The starting design is an antibody Fv modelled against a segment of DNA topoisomerase 1 (topA) from Thermoplasma acidophilum.

Target sequence: FRIIIAEKADAGRRIAYFLSGGQVKSHRAKGTSYLEFEYNGSKTYLIPLSGHIVEADFESGYSDWNKIDLSDLIDARIVKNIKNKVAYQTLQAFRGKVEEIVIATDYDREGELIGVEALDIIKEGKEEIRRAKFSAL

Starting design: VH: EVQLVQSGAEVKKPGATVKISCKVSGYTFTDYYIHWVQQAPGKGLEWMGRVDPESGETYYNQKFKDKATITADKSTDTAYMELSSLRSEDTAVYFCATEPWLKGYFDYWGQGTLVTVSS VL: DIQMTQSPSSVSASVGDRVTITCKASQDISSWVAWYQQKPGKAPKLLIYAASSLQSGVPSRFSGSGSGTDFTLTISSLQPEDFATYYCQQANSYTFGGGTKVEIK

The two are predicted to dock like this:
Amino acid sequence: FRIIIAEKADAGRRIAYFLSGGQVKSHRAKGTSYLEFEYNGSKTYLIPLSGHIVEADFESGYSDWNKIDLSDLIDARIVKNIKNKVAYQTLQAFRGKVEEIVIATDYDREGELIGVEALDIIKEGKEEIRRAKFSAL
Amino acid sequence: EVQLVQSGAEVKKPGATVKISCKVSGYTFTDYYIHWVQQAPGKGLEWMGRVDPESGETYYNQKFKDKATITADKSTDTAYMELSSLRSEDTAVYFCATEPWLKGYFDYWGQGTLVTVSS
Amino acid sequence: DIQMTQSPSSVSASVGDRVTITCKASQDISSWVAWYQQKPGKAPKLLIYAASSLQSGVPSRFSGSGSGTDFTLTISSLQPEDFATYYCQQANSYTFGGGTKVEIK
């Protein structure tokens, strides 16, 4: 089946509505959120994001400033912390289960970064990846 | 039982600000969008905007985007709407309502809050 | 934005009458329509969602139909508690129709 990544819930719903002719199932429970519909005879899921999924931070052992010398921060490994748990958990639930991933975030710098963040979470390497624009929605 | 309880009626002067609360109980607050709907005296229903309590994302009717600010506090299961620069035409009953996430309809409603703007 | 044109604006009817209220969308919205009942001084109450699905606890005399741009709410046999104002709402961008007041004849 196909996954579509949208940047916002409104945009995602409008894309799903447009592609399916209005036959869309909404799912939000157990820390996941996604839309389900049929498009061109294929089961399609749409995952709407609400901004960035992750943010940079230090490893957990470096988060207690009372215990860390500043010279140790130079050596600290930068990690990505989950900013949007629902988006992350939803993407993880679909990881490795999809044939095609469509990135439908906005055509700007922020939208491209959000798309890359989503791909880093969901893809395993065999998926067909496409970039789509839905400017009229 | 799902309940939406709104703050009480307000009387304001033109130019003032009002903040209306909507406390939700009886379900998982973050599973629903919270909407606000205006009903001017003797008039119909007009949708103003919504918030996703999970993410804080908002979506506004363009008519109200410079009038209303909608927020949610998931630590207290309470949504808020602030109306700024009040005018006499803002006199209305304001309802909060729940939408099961992206299903498009409003299944539960608050009792309404009358805001009266008079000089 | 999608406009919802609701008609009639009012109807006078007697208990036992069949009442039909229509909404027309300015563009195809498939079945994404809800219907609400509102009595004076009270909040609206959801009757119908997805054009034809009856909300739990709503009497079976209420029914909805339509797809695309033309939608109807039907009350098959009007009861005294049904005198109220009825609103349609399109679910895509949340626009309400202008309302239909059902009054006793």

Numbering is sequential along each chain. All structures and binding effects described here are computed, not measured.

Heavy-chain W101 lies across the target's strands around S26, R28 and L35, while heavy-chain L102 reaches target A9 and R13 on a helix. Heavy-chain R50, D52 and E99 form salt bridges with target D10, R28 and R13, respectively. Light-chain S30 and W32 meet target Y17 and the loop beyond it.

Trial 1 replaces S with Y at heavy-chain position 55 and K with R at heavy-chain position 103. As far as binding goes, the pair is predicted to be detrimental. Both original residues only graze the target. The variant cannot be placed reliably, so its contacts offer no explanation, and the starting design remains the baseline, the best design so far.

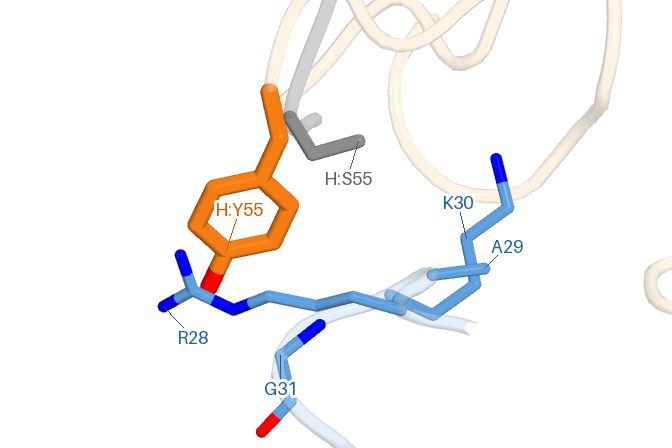
S to Y at heavy-chain position 55, with the old binder overlaid on the new pose, shows the old side chain in gray, the new in orange and target R28 through G31 in blue. In every panel, a dashed line is a polar contact in that particular model; the text goes by what most predictions agree on, which may be fewer bonds.

Trial 2 combines T to R at heavy-chain position 98 with K to R at heavy-chain position 103. Predicted affinity is lower than the baseline's. Heavy-chain T98 has no lasting target contact to lose, and no dependable pose emerges to show a cause. Neither replacement is kept.

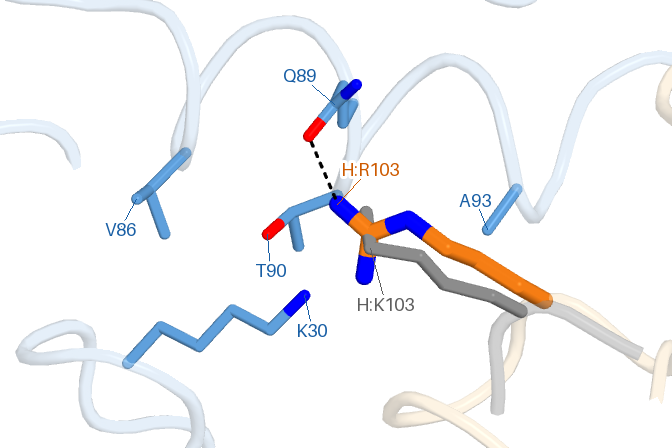
K to R at heavy-chain position 103 is overlaid on the new pose, with target K30, V86 and Q89.

Trial 3 pairs K to R at heavy-chain position 103 with Y to W at heavy-chain position 105. Relative to the baseline, this lowers computed affinity. Heavy-chain Y105 does not steadily touch the target, and the variant's placement is uncertain, leaving the loss unexplained. The baseline stands.

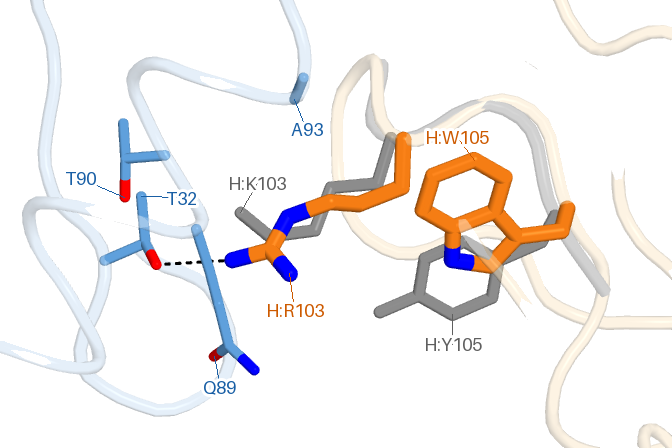
K to R at heavy-chain position 103 and Y to W at position 105 are overlaid on the new pose, with target T32, Q89 and T90.

Trial 4 joins K to R at heavy-chain position 103 with S to Y at light-chain position 30. The expected effect on binding is detrimental, and the pair is dropped. Light-chain S30 hydrogen-bonds with target Y17 and G21, whereas the variant has no trustworthy pose. Arginine at position 103 is common to every loss so far, but none of these trials isolates it.

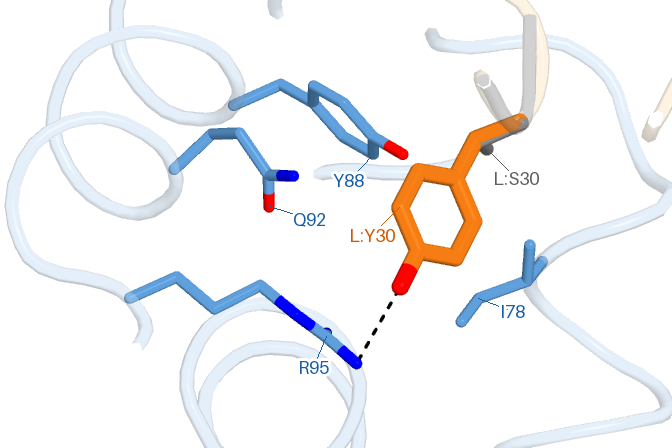
S to Y at light-chain position 30 is overlaid on the new pose, with target Y88, Q92 and R95.

Trial 5 makes the replacement W to Y at light-chain position 32. Modelled affinity is similar to the baseline's. The smaller ring still rests on target Y17, giving up R13 but adding a hydrogen bond to the V24 backbone. Elsewhere, heavy-chain E57 gains contact with target K8 and A9, while heavy-chain R50 loses its salt bridge and light-chain S30 and A91 lose hydrogen bonds. Gains and losses plausibly cancel, and the baseline is unchanged.

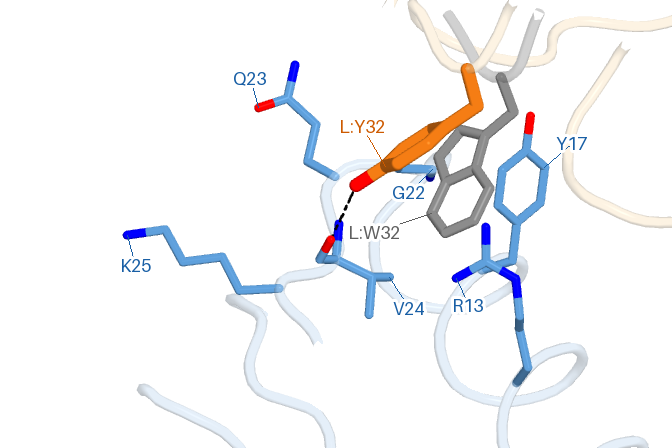
W to Y at light-chain position 32 is shown with target R13, Y17, G22 and V24.

Trial 6 introduces Y to R at heavy-chain position 59 and S to N at light-chain position 31. Together they raise predicted affinity and form the new baseline. Where tyrosine merely leans on target D10, the positively charged arginine also makes a salt bridge. Light-chain position 31 only brushes the target loop before and after. The new charge pair is the likelier cause, although the replacements are not tested apart.

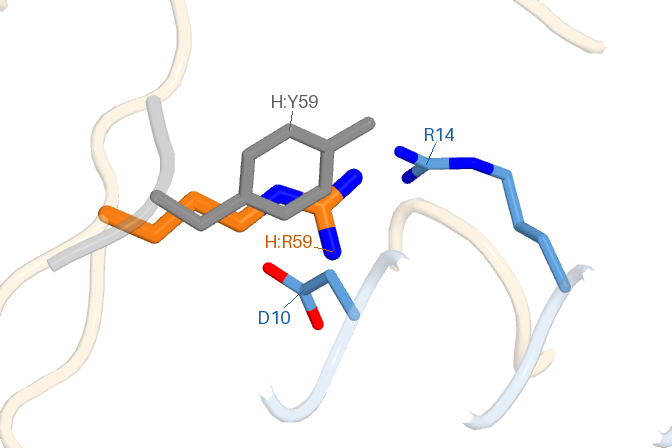
Y to R at heavy-chain position 59 is shown with target D10 and R14.

Trial 7 tests D to L at heavy-chain position 52. For binding, this is predicted to be strongly detrimental, and it is discarded. Leucine is close to aspartate in size but has no charge to pair with target R28, and the variant finds no convincing pose. Because this replacement stands alone, it suggests that the salt bridge is an anchor.

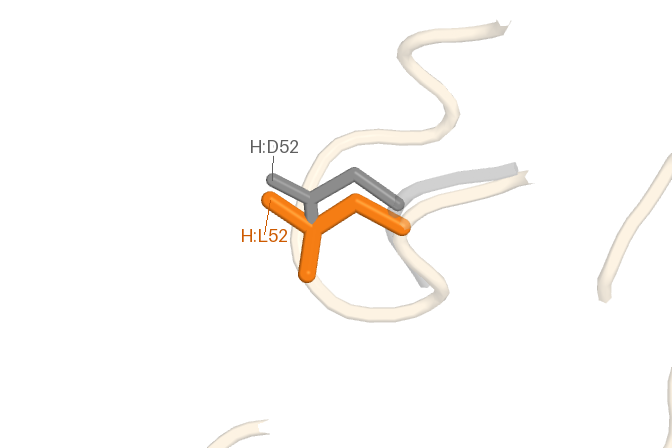
D to L at heavy-chain position 52 is overlaid on the new pose, with no target residue near enough to draw.

Trial 8 combines R to Y at heavy-chain position 59, K to H at heavy-chain position 103 and N to S at light-chain position 31. Computed affinity is far lower than that of the baseline, which is retained. The variant undoes trial 6, removing a salt bridge to target D10, and puts a shorter, mostly neutral ring where lysine touches target S26. Either could matter, but there is no reliable pose to decide.

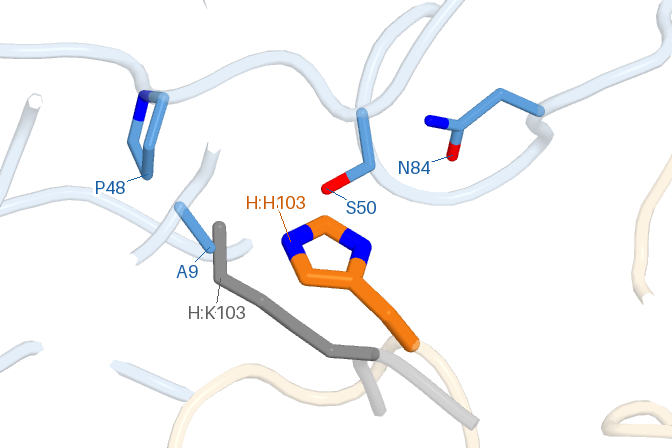
K to H at heavy-chain position 103 is overlaid on the new pose, with target A9, P48 and S50.

Trial 9 brings E to Y at heavy-chain position 54, S to Y at light-chain position 30 and N to E at light-chain position 92. Against the baseline, the set raises expected affinity and is carried forward. Heavy-chain Y54 keeps the contact with target V86 and adds a hydrogen bond to its backbone. Light-chain Y30 trades a hydrogen bond to target G21 for packing against the aromatic Y17. Light-chain E92 forms a salt bridge with target R14, where asparagine only skims R13. Each may contribute. The tyrosine at position 30 also appears in trial 4, so that loss does not rule it out.

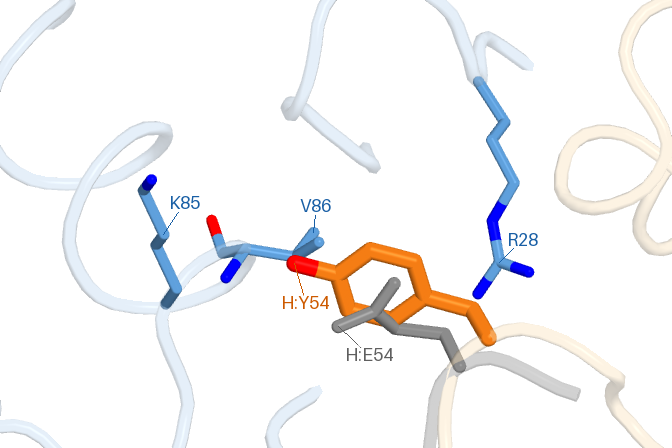
E to Y at heavy-chain position 54 is shown with target R28, K85 and V86.

Trial 10 makes the heavy-chain replacements R to N at position 50, W to T at position 101 and K to Y at position 103, plus Y to V at light-chain position 30. The modelled effect on binding is severely detrimental, and none is kept. The set removes a charge partner for target D10, the broad ring covering the strands and a ring against target Y17. Lost charge pairing and packing are plausible causes, but the pose is unresolved and the blame cannot be divided.

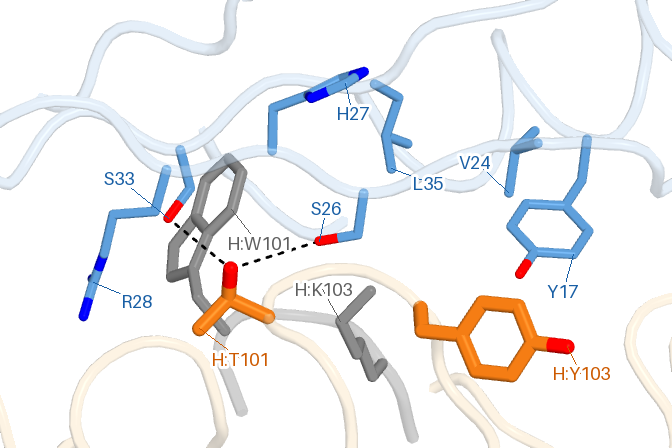
W to T at heavy-chain position 101 and K to Y at position 103 are shown with target S26, R28, S33 and L35.

Trial 11 combines heavy-chain T to R at position 98 and K to R at position 103 with light-chain Q to E at position 27, W to Y at position 32 and A to S at position 91. Predicted affinity is higher, and this variant becomes the baseline. Heavy-chain R103 hydrogen-bonds to the side chain and backbone of target S26, which lysine scarcely reaches. Light-chain Y32 stays against target R13 and Y17 but gives up R14, and the other new residues make no persistent target contact. Elsewhere, heavy-chain D31 gains a hydrogen bond to the target K30 backbone, heavy-chain Y54 meets target G31, and light-chain E92 adds a salt bridge to target R13. The same heavy-chain pair loses in trial 2, so its effect probably depends on the surrounding residues.

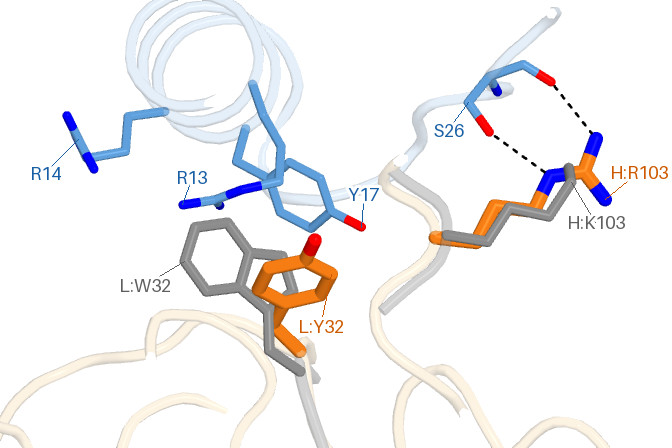
W to Y at light-chain position 32 and K to R at heavy-chain position 103 are shown with target R13, R14, Y17 and S26.

Trial 12 pairs Y to S at heavy-chain position 108 with E to Q at light-chain position 27. This keeps computed affinity near the baseline and is not adopted. Neither position engages the target steadily before or after, which fits the result. Heavy-chain D31 loses its hydrogen bond and heavy-chain R59 nears the like-charged target R14, apparently at little cost.

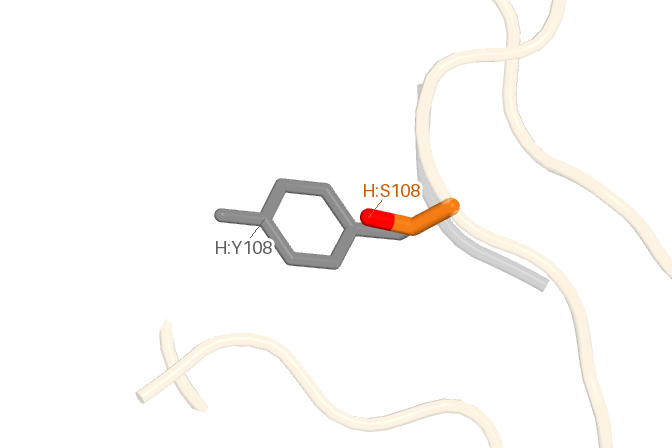
Y to S at heavy-chain position 108 is shown with no target residue near enough to draw.

Trial 13 tests D to W at heavy-chain position 31. Where binding is concerned, it is predicted to be highly detrimental, and aspartate stays. That small acid sits against target R28 and hydrogen-bonds to the K30 backbone. A bulky, uncharged ring may not fit there, though the variant's pose is too uncertain to confirm this.

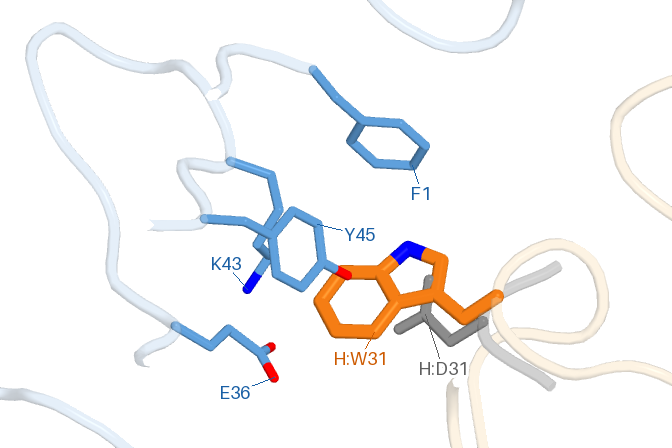
D to W at heavy-chain position 31 is overlaid on the new pose, with target E36, K43 and Y45.

Trial 14 combines Y to A at heavy-chain position 54 with Y to I at light-chain position 30. Expected affinity is far lower than the baseline's, so both tyrosines stay. Heavy-chain Y54 covers target K30 and G31, and light-chain Y30 covers target Y17, F18 and G21. Smaller aliphatic side chains probably cannot span these surfaces, but no credible pose results and the two effects are not separated.

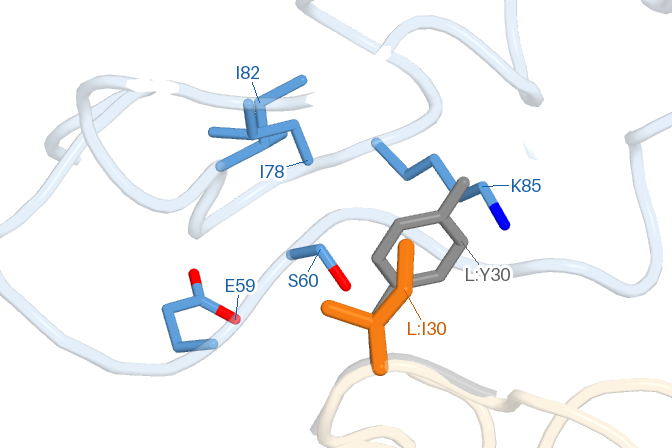
Y to I at light-chain position 30 is overlaid on the new pose, with target I78, I82 and K85.

The best design overall comes from trial 11. It is predicted to bind far better than the start, with moderate confidence in its interface. It carries heavy-chain Y54, R59, R98 and R103, and light-chain E27, Y30, N31, Y32, S91 and E92.

Final design: VH: EVQLVQSGAEVKKPGATVKISCKVSGYTFTDYYIHWVQQAPGKGLEWMGRVDPYSGETRYNQKFKDKATITADKSTDTAYMELSSLRSEDTAVYFCAREPWLRGYFDYWGQGTLVTVSS VL: DIQMTQSPSSVSASVGDRVTITCKASEDIYNYVAWYQQKPGKAPKLLIYAASSLQSGVPSRFSGSGSGTDFTLTISSLQPEDFATYYCQQSESYTFGGGTKVEIK

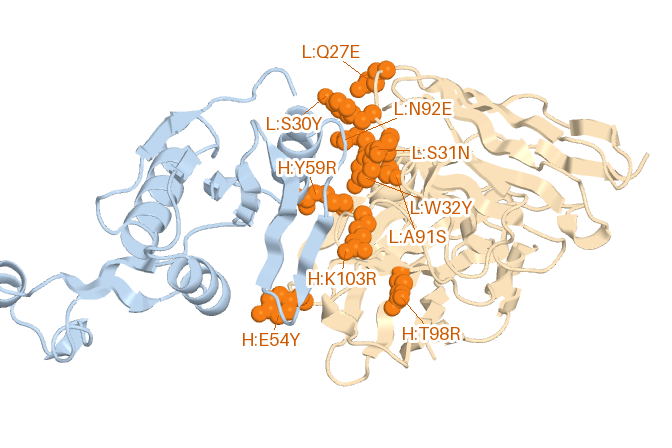
The whole final complex shows the target in pale blue, the binder in pale orange and side chains that differ from the start as orange spheres.

The predictions favor a binder that matches this target's charges: arginines at heavy-chain positions 50 and 59 for target D10, aspartate at heavy-chain position 52 for target R28, and glutamate at light-chain position 92 for target R13 and R14. They also favor aromatic cover, with heavy-chain W101 on the strands, heavy-chain Y54 on the target's K30 loop, and light-chain Y30 and either Y or W at light-chain position 32 around target Y17. Heavy-chain D31 and R103 supply hydrogen bonds to target K30 and S26, although that arginine appears in a gain only alongside other replacements. The clearest things to avoid are a hydrophobic replacement for heavy-chain D52 and a bulky ring in place of heavy-chain D31. Trading the interface aromatics for small side chains is also disfavored, on the less direct evidence of combined replacements.